Nanobody replacements at the surface of UPF0434 protein P24_03271

A helical glutamate, its negative charge set beside a run of leucine, isoleucine and methionine side chains, marks this site on UPF0434 protein P24_03271 from Rhodospirillales. The binder is a nanobody (VHH). None of its variants was made or assayed, so all structures and binding effects are predictions.

Target sequence: MQVTEQEAGQGKATGRDGATGSVDPKLLEILVCPLTKGPLRYDAERQELISDQARLAYPIRDGIPIMLVDEARQLDDSELKRR

Starting nanobody: EVQLVESGGGLVQPGRSLTLSCAASGFTGRVIYQGWYRQAPGKQRELVAAIIGDQIVYIDSVRGRFTISRDNAKNSIYLQMNSLRPEDTALYYCARFVRDYSTGEYGRYWGQGTQVTVSS

Co-folded model of the target and the binder:
Amino acid sequence: MQVTEQEAGQGKATGRDGATGSVDPKLLEILVCPLTKGPLRYDAERQELISDQARLAYPIRDGIPIMLVDEARQLDDSELKRR
Amino acid sequence: EVQLVESGGGLVQPGRSLTLSCAASGFTGRVIYQGWYRQAPGKQRELVAAIIGDQIVYIDSVRGRFTISRDNAKNSIYLQMNSLRPEDTALYYCARFVRDYSTGEYGRYWGQGTQVTVSS
């Protein structure tokens, strides 16, 4: 099987698709906070993975957790008191 | 101007191996996520493997058989597929999720796909 003159793939990227905000449950099991390496809790309403230790909420966009500290939302005072 | 170029697909017998490649060019944003998806006839596109930040994930059906890797110097990702099964037959897509530096907006980008067919 040869594809040498066309190595495959035309390489054109398409723009954003309409993926859901649902995160794959396997990701919830595996992913940890990039700052603390500690556990995350999933907030489906906000579409966030929350690190209580780091006081950060990592956004989920198009089902993709954005596991970067400088893109995370800092928890509000009400969330920090959590009673 | 952004491109994702997939290669490496083909027709192989069960039990054999293939390596898929995806070279990216033209992106000027922050790369959040890079991964491989696949779509079999009559099924929804599904995640296969991804690099999210520095973390790597696989779906259960490919764990232990497939390996995703990244070469930042070549702006490329790879999927080593070992012990291929007929149920791995699908169109395999490279995907990249990026935050645009100029607009701050997120976008998911797809290649055109490369066909993998596993058949006797």

Numbering runs sequentially along each chain, not by an antibody scheme, and residues belong to the nanobody unless assigned to the target. Each mutant is built on and compared with the working design, the best so far, which is initially the starting nanobody.

What does F27R+Y33I+Y106W+G107D do? Computed binding goes down. In CDR3, Y106 lies against target I66 and hydrogen-bonds to target E71; tryptophan, lacking the hydroxyl, keeps only the I66 contact. CDR1 position 33 still meets target I64, while 27 and 107 have no steady partner before or after. The pose shifts, and framework D60 loses its salt bridge to target K26. The lost polar links may explain the decline.

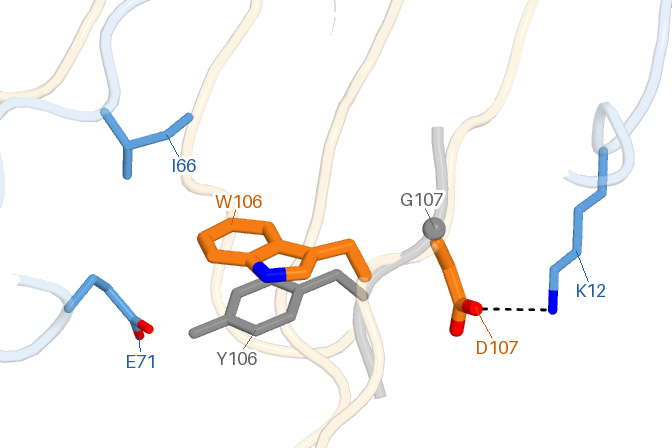
Y106W and G107D near target K12, I66 and E71, with the old binder laid onto the new pose; old side chains are gray, new ones orange and target residues blue. The close-ups each come from a single predicted structure, whose polar contacts are dashed; some don't hold up in repeat predictions, and the text doesn't count them.

How does R30K+Y106T fare? It is predicted to bind more weakly. R30 in CDR1 rests on target L68 and forms salt bridges with target D70 and E71. Lysine, with its smaller charged group, keeps L68 and D70 only. T106 gives up the tyrosine's contacts and merely grazes target R61. Both replacements withdraw a partner from target E71, a plausible cost.

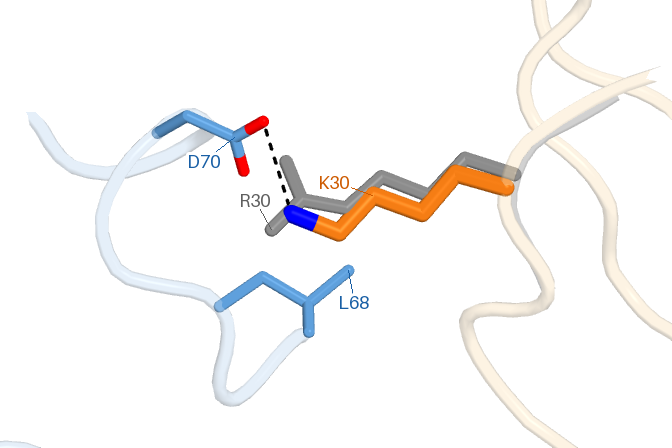
R30K beside target L68 and D70, with the old binder laid onto the new pose.

What follows from V57Q+F97W+Y106M+Y109K? The set is predicted to be very harmful. Beforehand, V57 in CDR2 covers target L27 and I30, F97 in CDR3 sits among target R61, D62, I64 and I66, and Y109 brushes target A13. The mutant cannot be placed reliably, so a polar glutamine on a greasy patch, an oversized ring and the missing Y106 hydroxyl are only candidate causes.

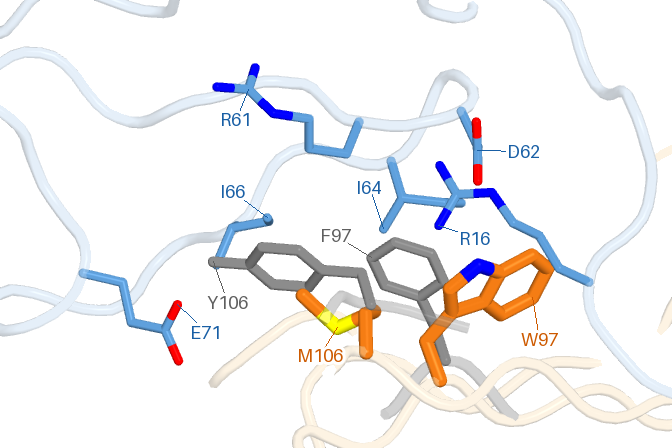
Y106M and F97W laid onto the earlier pose, with target R16, R61, D62, I64, I66 and E71.

Where does R30K+Q55M rank? It is inferior by the score. Q55 in CDR2 touches target L31 and hydrogen-bonds to the backbone of target V32. Methionine lies against both but cannot replace the amide's bond. In the shifted pose, K30 pairs with target E71 and loses target D70 and L68. Either replacement could be responsible.

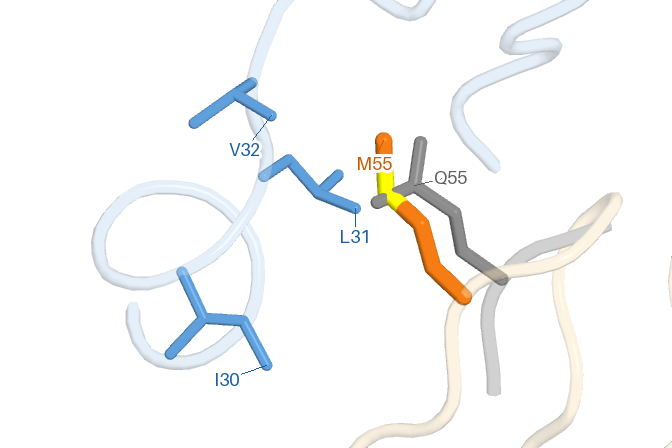
Q55M with target I30, L31 and V32.

What is the effect of V57L+R99Y? The pair is computed to be unfavorable. R99 in CDR3 forms a salt bridge with target E71, whereas neutral tyrosine finds no lasting partner. The longer L57 keeps target I30 but trades target L27 for L31. As the pose moves, Q55 leaves target L31, D60 loses its bridge to target K26 and Y106 its hydrogen bond to target E71, suggesting a disturbance across the interface.

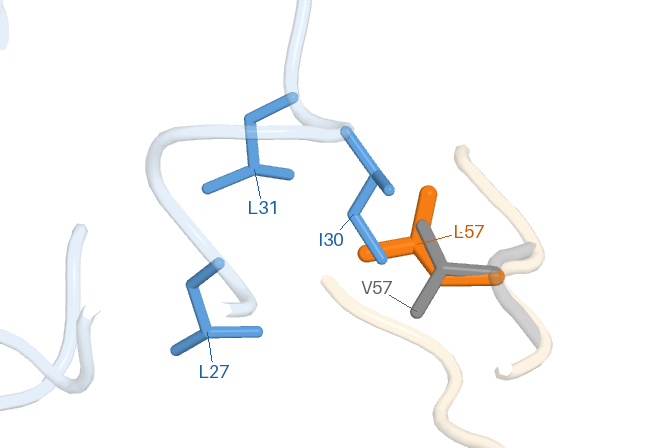
V57L among target L27, I30 and L31, with the old binder laid onto the new pose.

Which way does Q55N+Y106H move the prediction? Computed binding falls. Both new side chains can form hydrogen bonds, but both are shorter and may fail to reach the target's V32 backbone and E71, respectively. No dependable pose is available to check this.

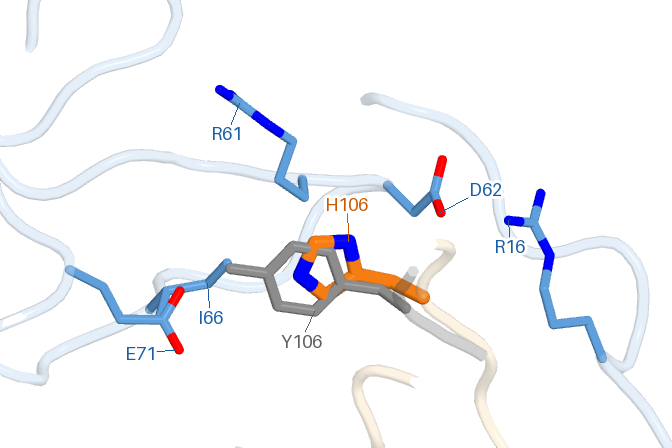
Y106H with target R16, R61, D62, I66 and E71.

What happens with I52R+F97W? This mutant is predicted to bind much more weakly. I52 in CDR2 nestles against target L27, L31 and M67, a nonpolar setting that probably suits a charged arginine poorly. Tryptophan may also crowd the space that F97 fills. The new arrangement is uncertain, and the two effects cannot be separated.

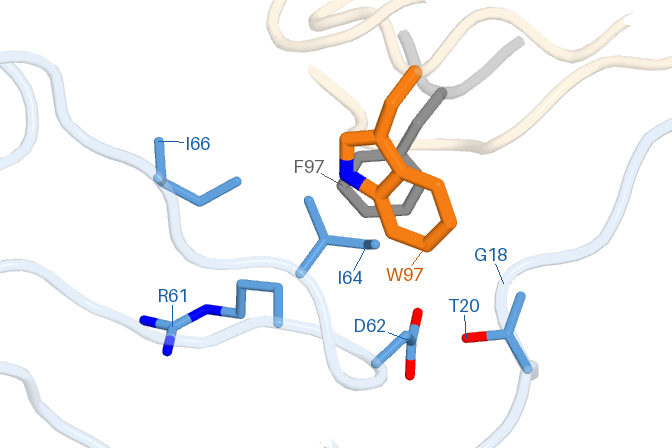
F97W with target G18, T20, R61, D62, I64 and I66.

How does Y33R+I56V+F97W+Y109L compare? It is far inferior by the score. Y33 originally leans on target I64, while I56 and Y109 only skim target I30 and A13, respectively; the mutant's contacts cannot be assigned with confidence. Every mutant containing F97W has fallen steeply, which casts suspicion on the larger ring, although a charge beside target I64 could hurt too.

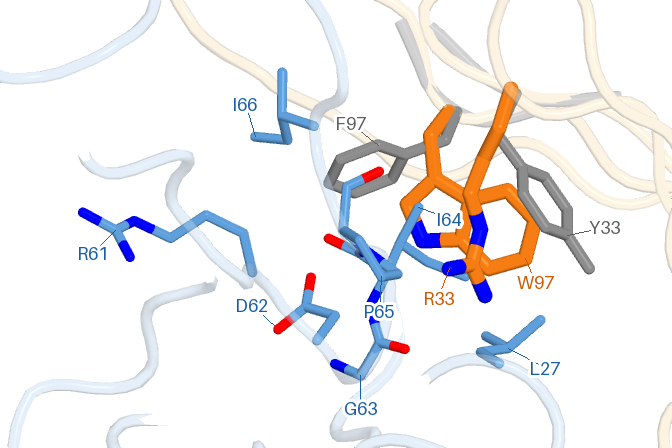
F97W and Y33R laid onto the earlier pose, with target L27, R61, D62, G63, I64, P65 and I66.

What comes of exchanging arginines for aromatics in R30W+R108Y? The exchange is predicted to be harmful. W30 holds none of the arginine's contacts with target L68, D70 and E71. R108 in CDR3 hydrogen-bonds to the target D62 backbone and lies along target I64, but tyrosine only brushes target A13 and D17. R99 also stops resting against target E71. Aromatic bulk seems a poor substitute for these polar interactions.

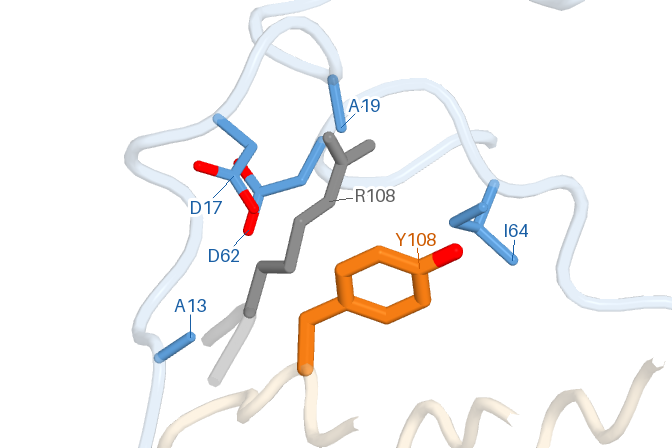
R108Y with target A13, D17, A19, D62 and I64.

What does replacing glycines in G53A+G107D do? Computed binding goes up, and this mutant becomes the working design. Neither glycine has a steady target contact. In the shifted pose, the methyl of A53 in CDR2 just reaches target M67 and L68, while D107 remains unpaired. A little extra nonpolar contact or stiffer loops may help, but the contacts do not settle which replacement matters.

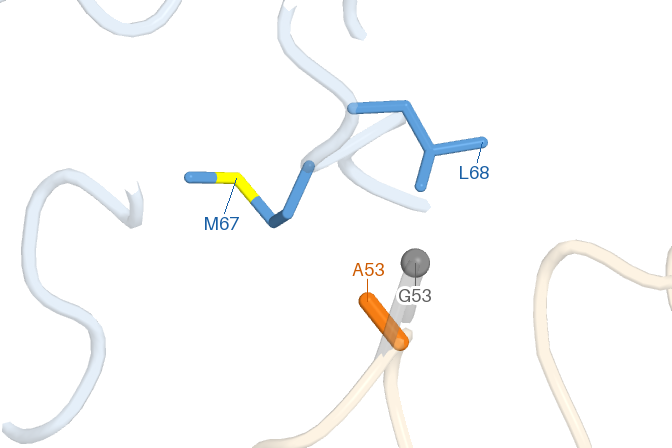
G53A beside target M67 and L68.

How does the CDR2 pair V57T+I59V perform? It is computed to be strongly unfavorable. Threonine has valine's shape with a hydroxyl in place of a methyl, and it keeps target I30 but loses target L27. V59 settles against target K26, which isoleucine only grazed. The pose shifts, breaking the D60 salt bridge to that lysine. D107 gains a salt bridge to target K12 and R108 a backbone hydrogen bond to target A13, but these apparently cannot offset the losses along the target helix.

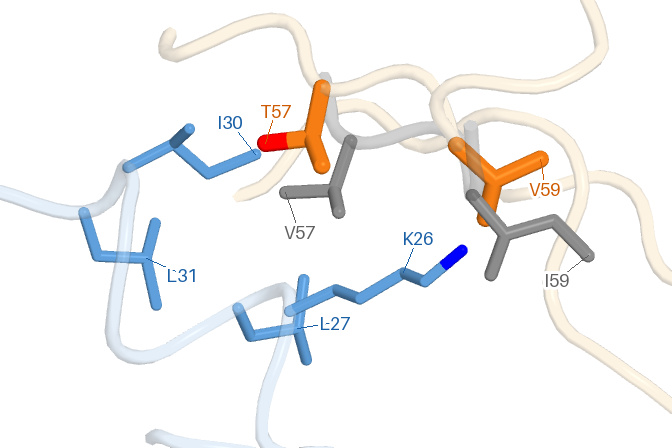
V57T and I59V with target K26, L27, I30 and L31.

What is the result of Y33L+S102V? The mutant is predicted to bind more tightly, so both replacements enter the working design. Leucine meets target I64 as tyrosine did, a reasonable nonpolar match, and CDR3 position 102 has no steady contact either way. A shift in pose brings D107 and Y109 against target K12, which may help, although it also puts D60 near the like charge of target E29.

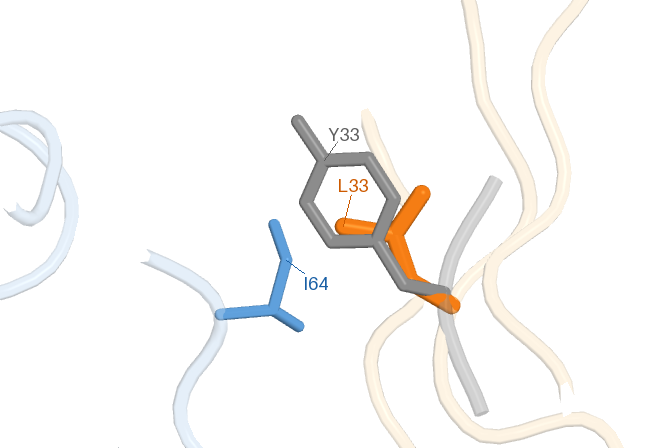
Y33L beside target I64.

What if tyrosine returns, in L33Y+D54V? Computed binding drops sharply. Position 33 contacts target I64 with either side chain, and neither aspartate nor valine at CDR2 position 54 engages the target steadily. The like-charge approach of D60 to target E29 even disappears. The contacts do not explain this result.

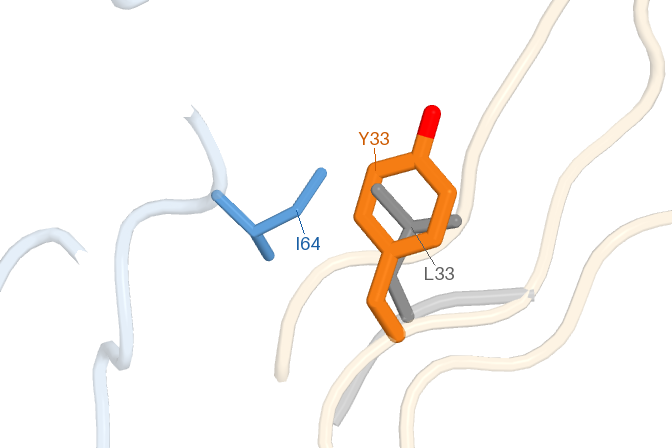
L33Y beside target I64.

Where does R30K+V57Y+F97L+Y109F stand? It is predicted to be very harmful. In the working design, V57 fits against target L27, I30 and L31, where tyrosine may be too large. The other replacements alter the R30 salt bridges, remove the F97 ring from target I64 and I66, and change the side chain lying on target K12. Without a trustworthy pose, blame cannot be apportioned.

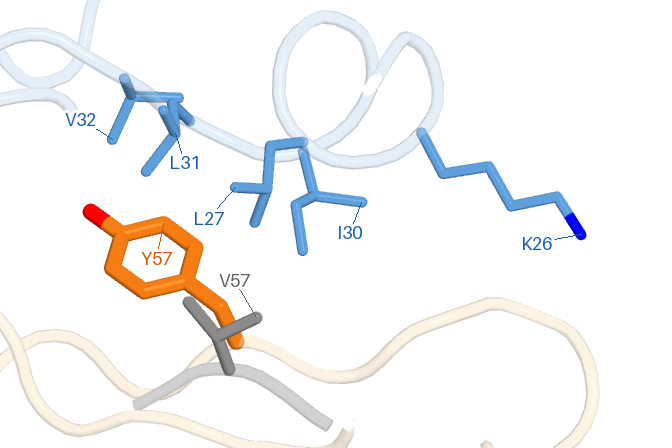
V57Y with target K26, L27, I30, L31 and V32.

How does L33Y+I52V+D54V+V98E turn out? It is superior by the score and becomes the working design. Y33 keeps the contact with target I64, and the smaller V52 retains target L31 and M67 while releasing target L27. A53 now rests on target L68 and V57 on target K26, perhaps because CDR2 seats more closely. Positions 54 and 98 have no steady partners before or after. Since L33Y+D54V alone was strongly unfavorable, I52V, V98E or both must reverse the outcome in this background.

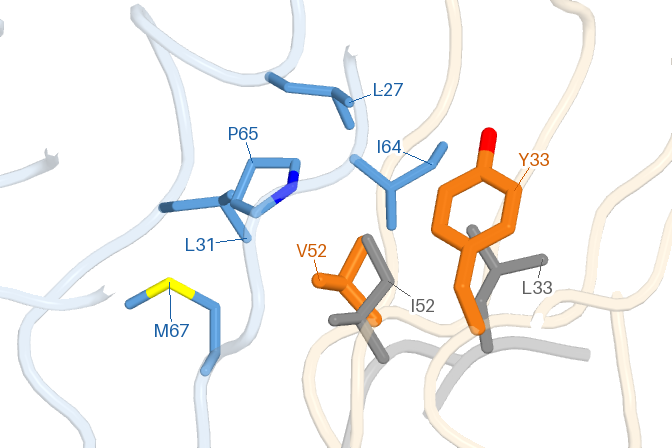
I52V and L33Y with target L27, L31, I64, P65 and M67.

What does R99H+Y109T change? It is predicted to be harmless, ranking about level, and the working design stays as it is. Histidine remains against target E71, with a hydrogen bond replacing the salt bridge, while T109 gives up the tyrosine's contacts with target G11 and K12. Unless opposing effects cancel, a polar link suffices at 99 and the ring at 109 is dispensable.

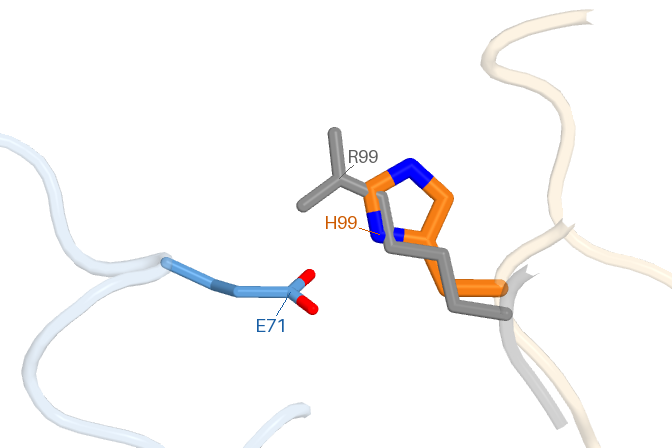
R99H beside target E71.

What is the verdict on R30Y+Q55D? The pair is computed to be highly unfavorable. Tyrosine removes the positive charge facing target D70 and E71. Aspartate is shorter than glutamine and cannot donate a side-chain hydrogen bond, and it would bring a charge to target L31 and V32. These remain inferences, as the mutant has no reliable placement.

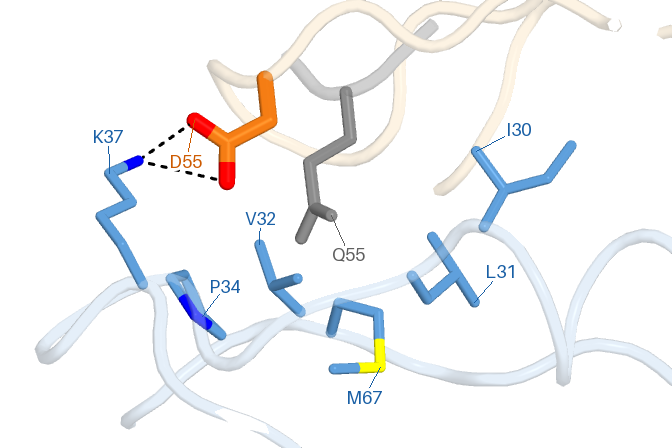
Q55D with target I30, L31, V32, P34, K37 and M67.

How does Y33L+Q55P fare? It is predicted to bind far more weakly. Leucine at 33 met target I64 in an earlier working design, so suspicion falls mainly on proline, which removes the amide bonded to the target V32 backbone and may distort CDR2. The pose is too uncertain to confirm this, and leucine could behave differently in this background.

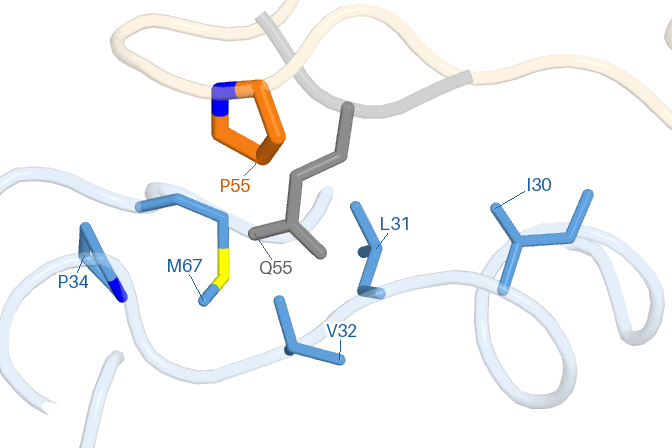
Q55P with target I30, L31, V32, P34 and M67.

The best design overall carries I52V+G53A+D54V+V98E+S102V+G107D, with tyrosine back at 33. It is far superior to the start by the score, and its interface is modelled with confidence.

Its sequence is: EVQLVESGGGLVQPGRSLTLSCAASGFTGRVIYQGWYRQAPGKQRELVAAIVAVQIVYIDSVRGRFTISRDNAKNSIYLQMNSLRPEDTALYYCARFERDYVTGEYDRYWGQGTQVTVSS

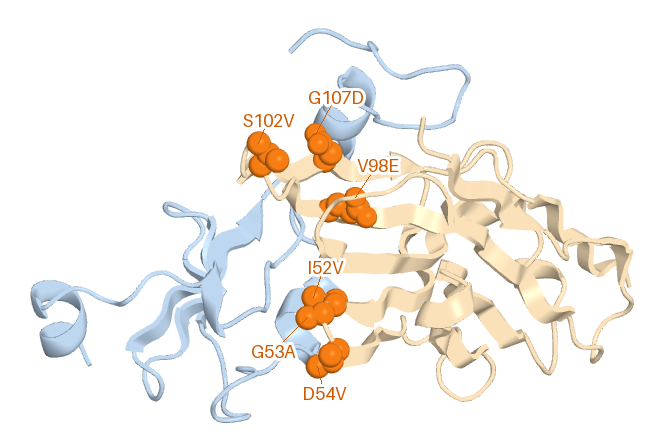
The whole final complex, with the target pale blue, the binder pale orange and side chains that differ from the start as orange spheres.

The predictions favor a binder that meets the target's acidic D70 and E71 with positive charge and hydrogen-bond donors: arginine at 30, tyrosine at 106, and arginine or possibly histidine at 99. Over the target loop from R61 to I66, they favor phenylalanine at 97, supported by I32, tyrosine or leucine at 33 depending on background, and R108 bonded to the target D62 backbone.

Against target L27, I30, L31, M67 and L68, the preference is for compact nonpolar side chains at 52, 53 and 57, with Q55 reaching the target V32 backbone. At the edges, D60 and D107 pair with target K26 and K12, respectively.

The predictions argue against tryptophan at 97, charge at 52, polar or larger residues at 57, and replacing R30, Q55 or Y106. Because every replacement came with others, these preferences are inferences, and a replacement is best judged in the combination where it will be used.